Refining a minibinder against a Paenibacillus DUF1257 protein

The target is a DUF1257 domain-containing protein from Paenibacillus.

Target sequence: MSHWVEKKTNFVDIETLAEACKLIGLTLTENERARGWNGNSIKAEYVIKLKGKYDIAFIQKDGRWDISADWYDGSVEKAIGKDGNNLKQAYTAAAALKVARAHGHPVEMQRTDNGEIKLVLTVGARG

Starting binder: MANKIILTIAKVDGRYVLRFNWEDSDPEEVRKFFEELKEAYEETGFSVEVKPTPDLRFEFFID

The predicted pose of the binder on its target:
Amino acid sequence: MSHWVEKKTNFVDIETLAEACKLIGLTLTENERARGWNGNSIKAEYVIKLKGKYDIAFIQKDGRWDISADWYDGSVEKAIGKDGNNLKQAYTAAAALKVARAHGHPVEMQRTDNGEIKLVLTVGARG
Amino acid sequence: MANKIILTIAKVDGRYVLRFNWEDSDPEEVRKFFEELKEAYEETGFSVEVKPTPDLRFEFFID
Repeated sequence: MSHWVEKKTNFVDIETLAEACKLIGLTLTENERARGWNGNSIKAEYVIKLKGKYDIAFIQKDGRWDISADWYDGSVEKAIGKDGNNLKQAYTAAAALKVARAHGHPVEMQRTDNGEIKLVLTVGARG
Repeated sequence: MANKIILTIAKVDGRYVLRFNWEDSDPEEVRKFFEELKEAYEETGFSVEVKPTPDLRFEFFID
């Protein structure tokens, strides 16, 4: 079998996941093949295509979209962090953005020197 | 008199922590946003624990 390794997530809402990908400079695509080790590939409903040798597939289990990828050469980790943690952080931020946008709040996003995501929302204007 | 809510997302002890800070914000607007955000996180499958801080900021623990 291939070197596909799955990482559990709390990614439930695909719209939020797509936004999370955008926040870290990636694009979530639909119904494509994800490249794996030794020329192997898998077809998945959602895929992040990367510039290196390996892509990221999302596999649905118990209502969640778990990460499936080959982590061997570090390119996947560089893209989404160890165990996907940069993407998981971005997903948390994307949920907050969804709420802010539903209320019409202008929002600015910043990444701090220590890797935190800072969202500055303008709310409660007088009138 | 624009009001601002500053939300910082950090990873602390294996959990994602959201810290709310506000400046000159209408307390009712801040509370409304906070409650809606909590609901949104719960709908996305996060387990949410809310801990107010001594400086009147709120921290979510999401994992």

All structures and effects on binding described here come from computation, not experiment.

Trial 1. Q: What is Thr53Val, in the binder's third strand, likely to do to binding? A: Likely nothing. The replacement swaps a hydroxyl for a methyl, but neither version has a reliable placement on the target. The starting design remains the parent, the best so far.

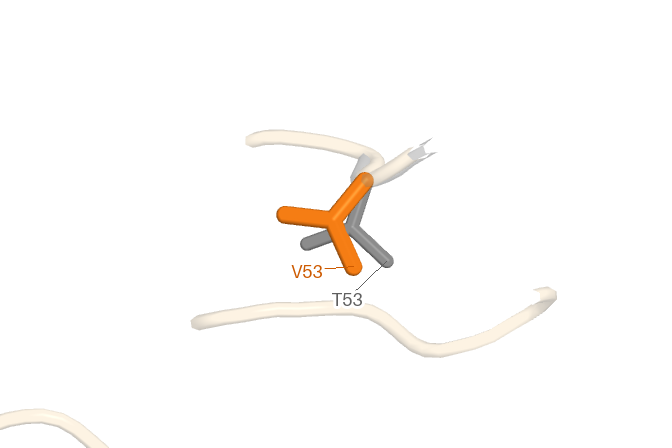
Thr53Val, with no target residue near enough to draw; close-ups show old side chains in gray, new ones in orange and target residues in blue. Each close-up shows one of several predicted models, with close polar atoms joined by dashes; the description keeps to bonds found in a majority of the models.

Trial 2. Q: With Lys11Ala in the first strand and Ile62Val in the fourth, does the binder become less sticky toward the target? A: No, it is predicted to be about equally sticky. Removing a charge and trimming a hydrophobic side chain leave its position uncertain, and neither is kept.

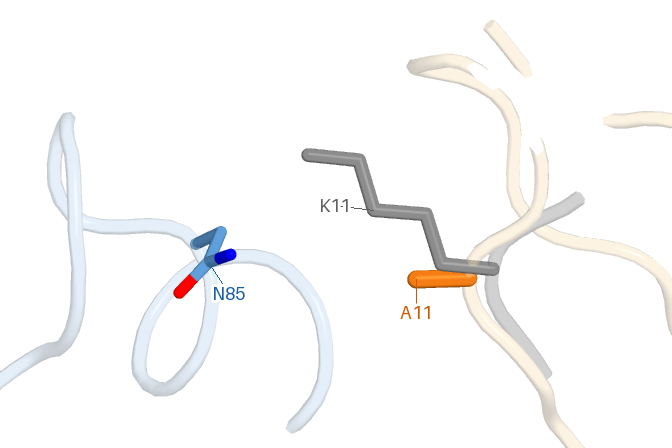
Lys11Ala beside target Asn85.

Trial 3. Q: Do Asn3Gln, in the opening loop, and Ile9Gln, in the first strand, reduce the binder's affinity? A: No, predicted affinity stays about level. Both glutamines offer hydrogen-bonding groups, but no settled interface emerges. The parent stands.

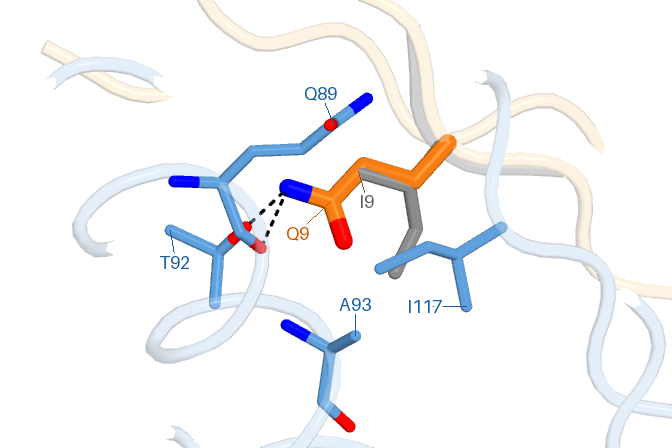
Ile9Gln with target Gln89, Thr92, Ala93 and Ile117.

Trial 4. Q: How would you describe the impact of Lys4Asn and Ala10Ile, both in the first strand? A: Negligible, most likely. Isoleucine generally suits a strand better than alanine does, yet the binder still finds no definite site. Both replacements are dropped.

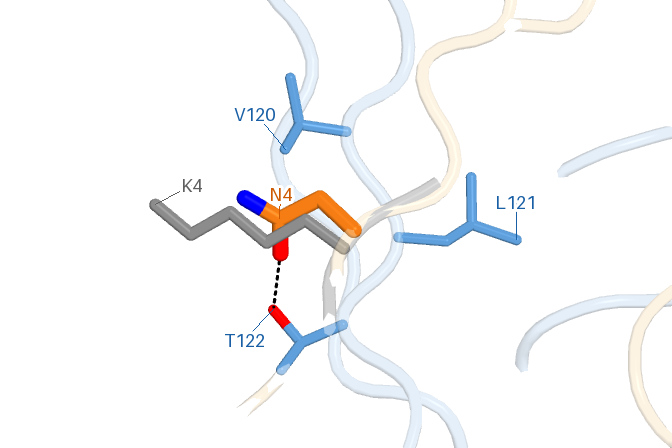
Lys4Asn with target Val120, Leu121 and Thr122.

Trial 5. Q: Does Lys11Arg, in the first strand, improve recognition of the target? A: No, modelled recognition is essentially unaffected. Arginine preserves the positive charge, the placement stays unresolved, and the parent keeps its lysine.

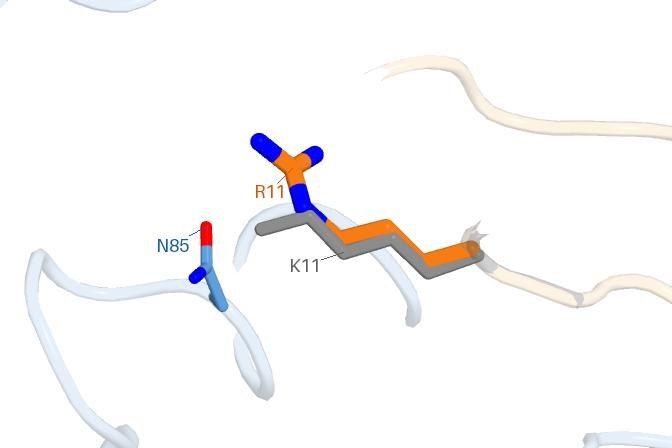
Lys11Arg beside target Asn85.

Trial 6. Q: What is Leu37Val, in the binder's helix, likely to do to binding? A: Likely nothing. Valine is shorter and less suited to a helix, but there is no dependable interface to judge it against. Leucine stays.

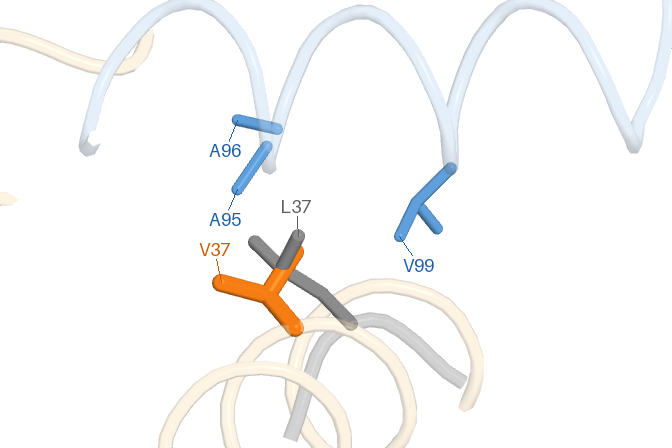
Leu37Val with target Ala95, Ala96 and Val99.

Trial 7. Q: With Lys32Met in the helix, does the binder become less sticky? A: No, the prediction is much the same. Trading a charge for a flexible hydrophobic chain does not anchor the binder, so the parent is unchanged.

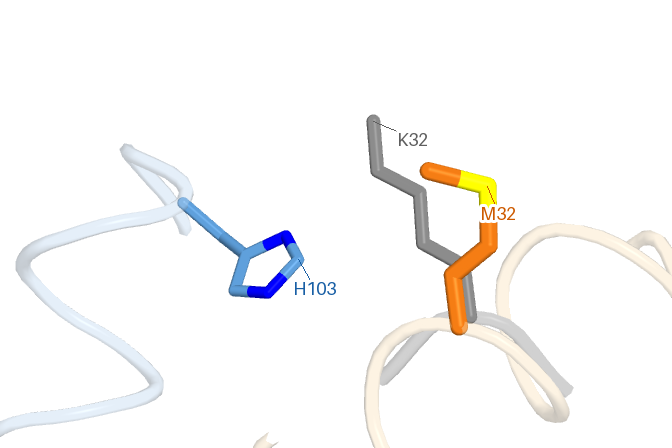
Lys32Met beside target His103.

Trial 8. Q: Do Glu36His and Tyr41Gln, both in the helix, reduce affinity? A: No, computed affinity hardly moves. The helix loses an acid and exchanges a phenol for an amide, still without docking convincingly. Neither replacement is retained.

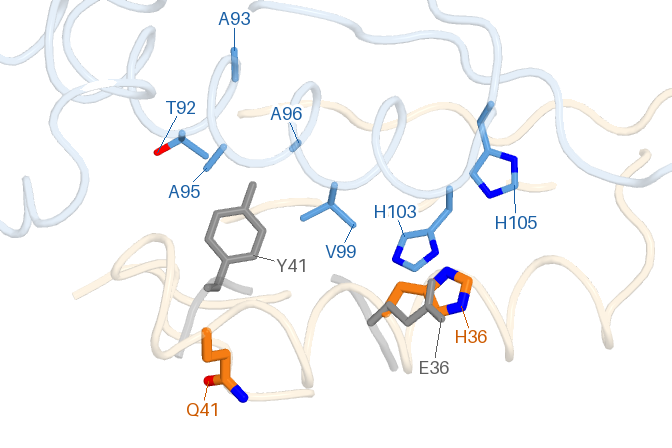
Glu36His and Tyr41Gln with target Thr92, Ala93, Ala95, Ala96, Val99, His103 and His105.

Trial 9. Q: How would you describe the impact of Tyr41Phe, in the helix? A: Negligible, most likely. Only a hydroxyl is removed, and with no trustworthy contacts before or after, its value cannot be judged. Tyrosine stays.

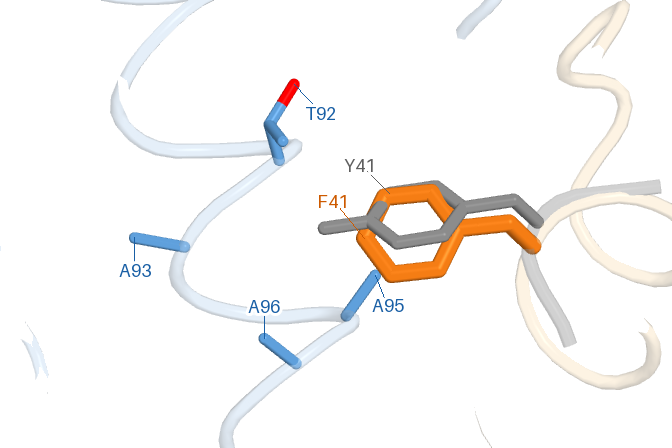
Tyr41Phe with target Thr92, Ala93, Ala95 and Ala96.

Trial 10. Q: Do Tyr16Phe, in the second strand, and Phe33Leu, in the helix, improve recognition? A: Yes, predicted recognition improves, and this variant becomes the parent. The binder now takes up a well-defined position. Its Phe16 rests against target Lys88 and Gln89, while its Leu33 meets target Leu121.

A ring without a hydroxyl may lie more comfortably along the carbon stems of lysine and glutamine, and leucine may fit Leu121 better than a rigid ring does. Since the replacements arrive together, neither can claim the gain alone.

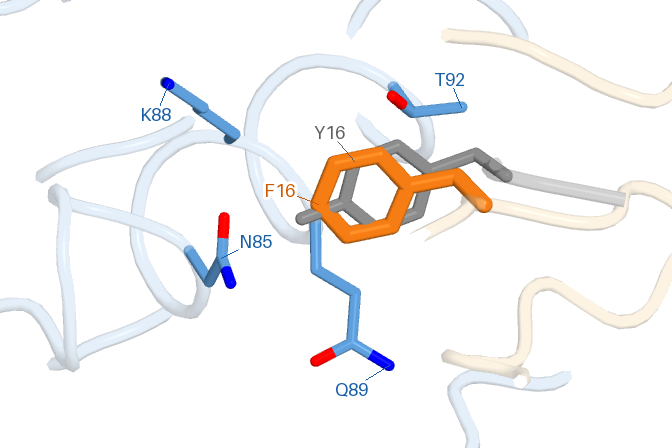
Tyr16Phe with target Asn85, Lys88, Gln89 and Thr92.

Trial 11. Q: What is Ile9Ala, in the first strand, likely to do to binding? A: Likely enhance it, making this the new parent. Alanine keeps isoleucine's backbone hydrogen bonds to target Gln89 and Ile117 and its packing against target Ala93, but no longer reaches target Thr92. Binder Phe16 and Phe46 now contact Thr92, and binder Ile6 meets target Val120. Meanwhile, binder Leu7 loses its packing with target Leu119, and binder Asp63 its hydrogen bond to target Asn10.

Isoleucine branches close to the backbone, so removing that bulk may let the aromatic rings settle against the target's helix.

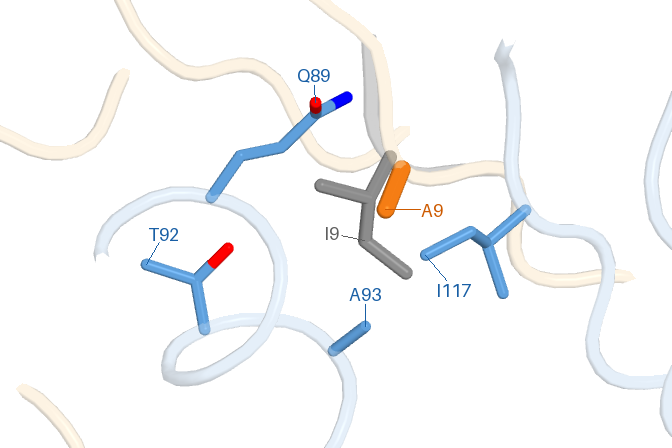
Ile9Ala with target Gln89, Thr92, Ala93 and Ile117.

Trial 12. Q: With Ala9Gln in the first strand and Phe46Tyr in a loop, does the binder become less sticky? A: No, it is predicted to become stickier, and both replacements enter the parent. Gln9 retains the contacts with target Ala93 and Ile117, and now packs against target Gln89 and hydrogen-bonds to it through the side chain. Tyr46 touches target Asn10, Tyr91 and Thr92, just as phenylalanine does. Binder Leu7 regains target Leu119, while binder Lys11 loses a hydrogen bond to target Asn86 and binder Tyr41 leaves target Ala95.

Glutamine plausibly supplies a polar partner without isoleucine's bulk near the backbone, although its share cannot be separated from tyrosine's. The same glutamine brings no gain in trial 3, which suggests that its value depends on the rest of the binder.

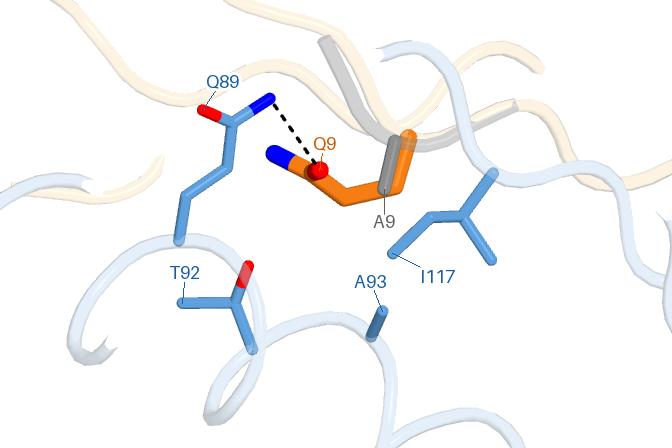
Ala9Gln with target Gln89, Thr92, Ala93 and Ile117.

Trial 13. Q: Do Lys4Glu and Gln9Lys, both in the first strand, reduce affinity? A: Yes, predicted affinity falls sharply, and the parent stands. The binder no longer has a reliable placement. In the parent, Lys4 lies against target Val120, and Gln9 engages target Gln89, Ala93 and Ile117. Glutamate offers a shorter hydrophobic stem at position 4, while lysine may bring a poorly compensated charge into the interface at position 9. Either or both could be responsible.

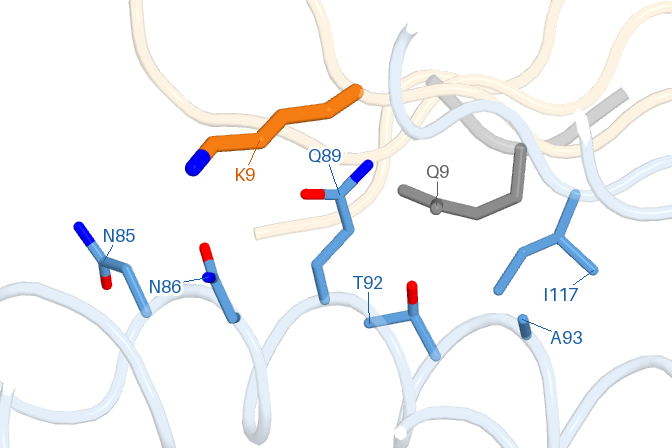
Gln9Lys, laid onto the parent's pose, with target Asn85, Asn86, Gln89, Thr92, Ala93 and Ile117.

Trial 14. Q: How would you describe the impact of Arg19Asn, in the second strand? A: Strongly negative, most likely, so arginine stays. The parent's Arg19 forms a salt bridge with target Glu116, whereas the short, neutral asparagine makes no lasting contact. Binder Leu18 also loses target Ala96, and a new hydrogen bond from binder Gln9 to target Thr92 does not compensate. This single replacement suggests that reach and positive charge matter here, though asparagine's poor fit to strands may contribute.

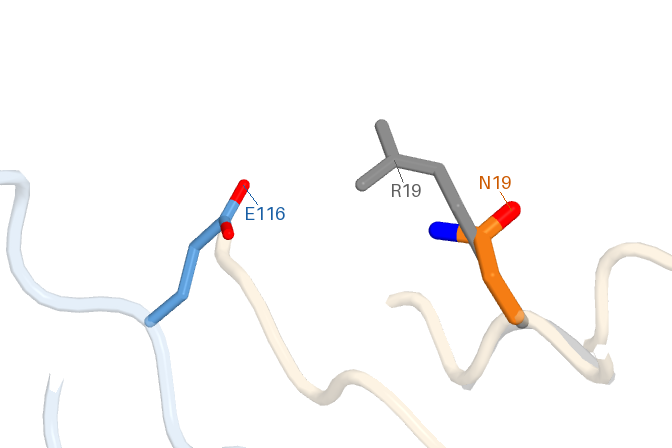
Arg19Asn beside target Glu116.

Trial 15. Q: Do Gln9Tyr, in the first strand, and Ile62Asn, in the fourth, improve recognition? A: No, modelled recognition becomes far worse, and both are discarded. The defined binding position is lost. Tyrosine may be too large for the space by target Gln89 and Ala93, which accepts alanine or glutamine. Asparagine removes the hydrophobic side chain that rests on target Thr92 and could also unsettle the binder's fold. The trial cannot separate these effects.

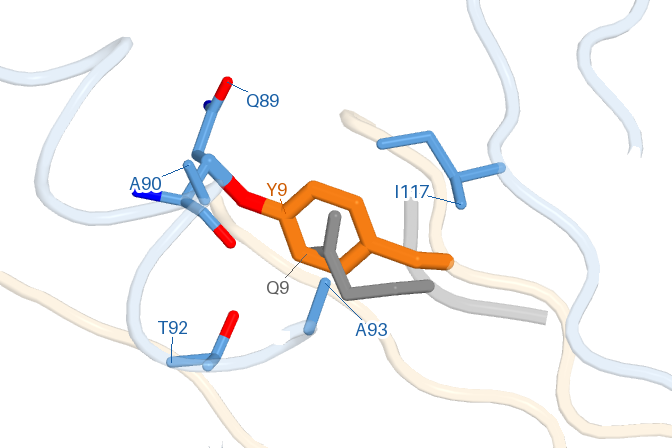
Gln9Tyr with target Gln89, Ala90, Thr92, Ala93 and Ile117.

Trial 16. Q: What is Glu36Ser, in the helix, likely to do to binding? A: Likely enhance it, and serine joins the parent. Like glutamate, it hydrogen-bonds to target His103 and packs against it. Elsewhere, binder Ile6 loses touch with target Val120. These contacts do not explain the gain, though a small, neutral side chain may be easier to accommodate than a long, charged one.

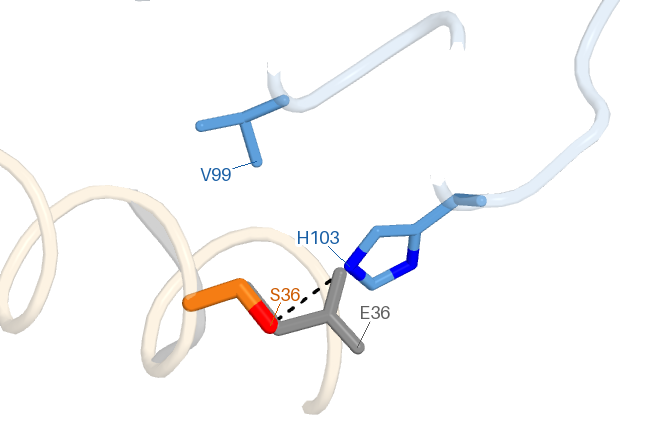
Glu36Ser with target Val99 and His103.

Trial 17. Q: With Lys11Arg in the first strand and Ala40Lys in the helix, does the binder become less sticky? A: No, it is expected to be about equally sticky, so the parent stands. Lys11 only grazes target Asn85 and Gln89, whereas arginine packs against both and hydrogen-bonds to Gln89, Asn86 and the backbone of Asn85. Lys40 lies against target Val99, which alanine scarcely reaches, and binder Ile6 regains target Val120. The cost of immobilizing and desolvating long, charged side chains may offset these extra contacts.

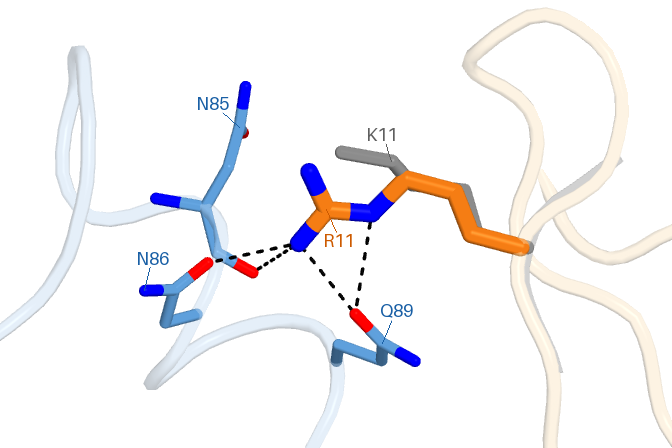
Lys11Arg with target Asn85, Asn86 and Gln89.

The best design is the one from trial 16, predicted to bind far better than the start. It carries Ile9Gln, Tyr16Phe, Phe33Leu, Glu36Ser and Phe46Tyr.

Final binder: MANKIILTQAKVDGRFVLRFNWEDSDPEEVRKLFESLKEAYEETGYSVEVKPTPDLRFEFFID

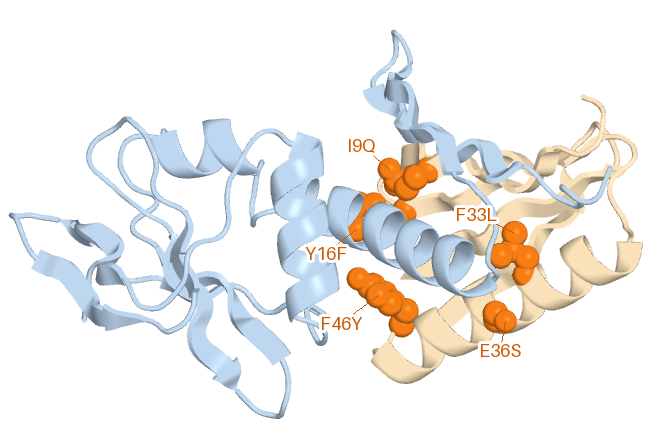
The final complex, with the target in pale blue, the binder in pale orange and side chains that differ from the start as orange spheres.

What does this target want from a binder? The predictions favor a strand that pairs with its own: binder Asn3, Ile5, Leu7 and Gln9 make backbone hydrogen bonds with target Val123, Leu121, Leu119 and Ile117, respectively. Beside that pairing, they favor hydrophobic cover, with binder Phe16 and Ile62 on target Thr92, binder Leu18 and Leu37 on target Ala96, and binder Leu33 on target Leu121. Binder Tyr41 and Tyr46 add aromatic packing around target Thr92.

Among polar contacts, the predictions favor glutamine at binder position 9, facing target Gln89, and serine at 36, facing target His103. They also favor keeping binder Arg19, although its salt bridge to target Glu116 is not a steady feature of the final model.

They argue against a short, neutral residue at binder position 19 and branching close to the backbone at 9. Lysine or tyrosine at 9, glutamate at 4 and asparagine at 62 are suspect too, though tested only in pairs. Longer charged side chains at 11 and 40 add contacts without a predicted gain.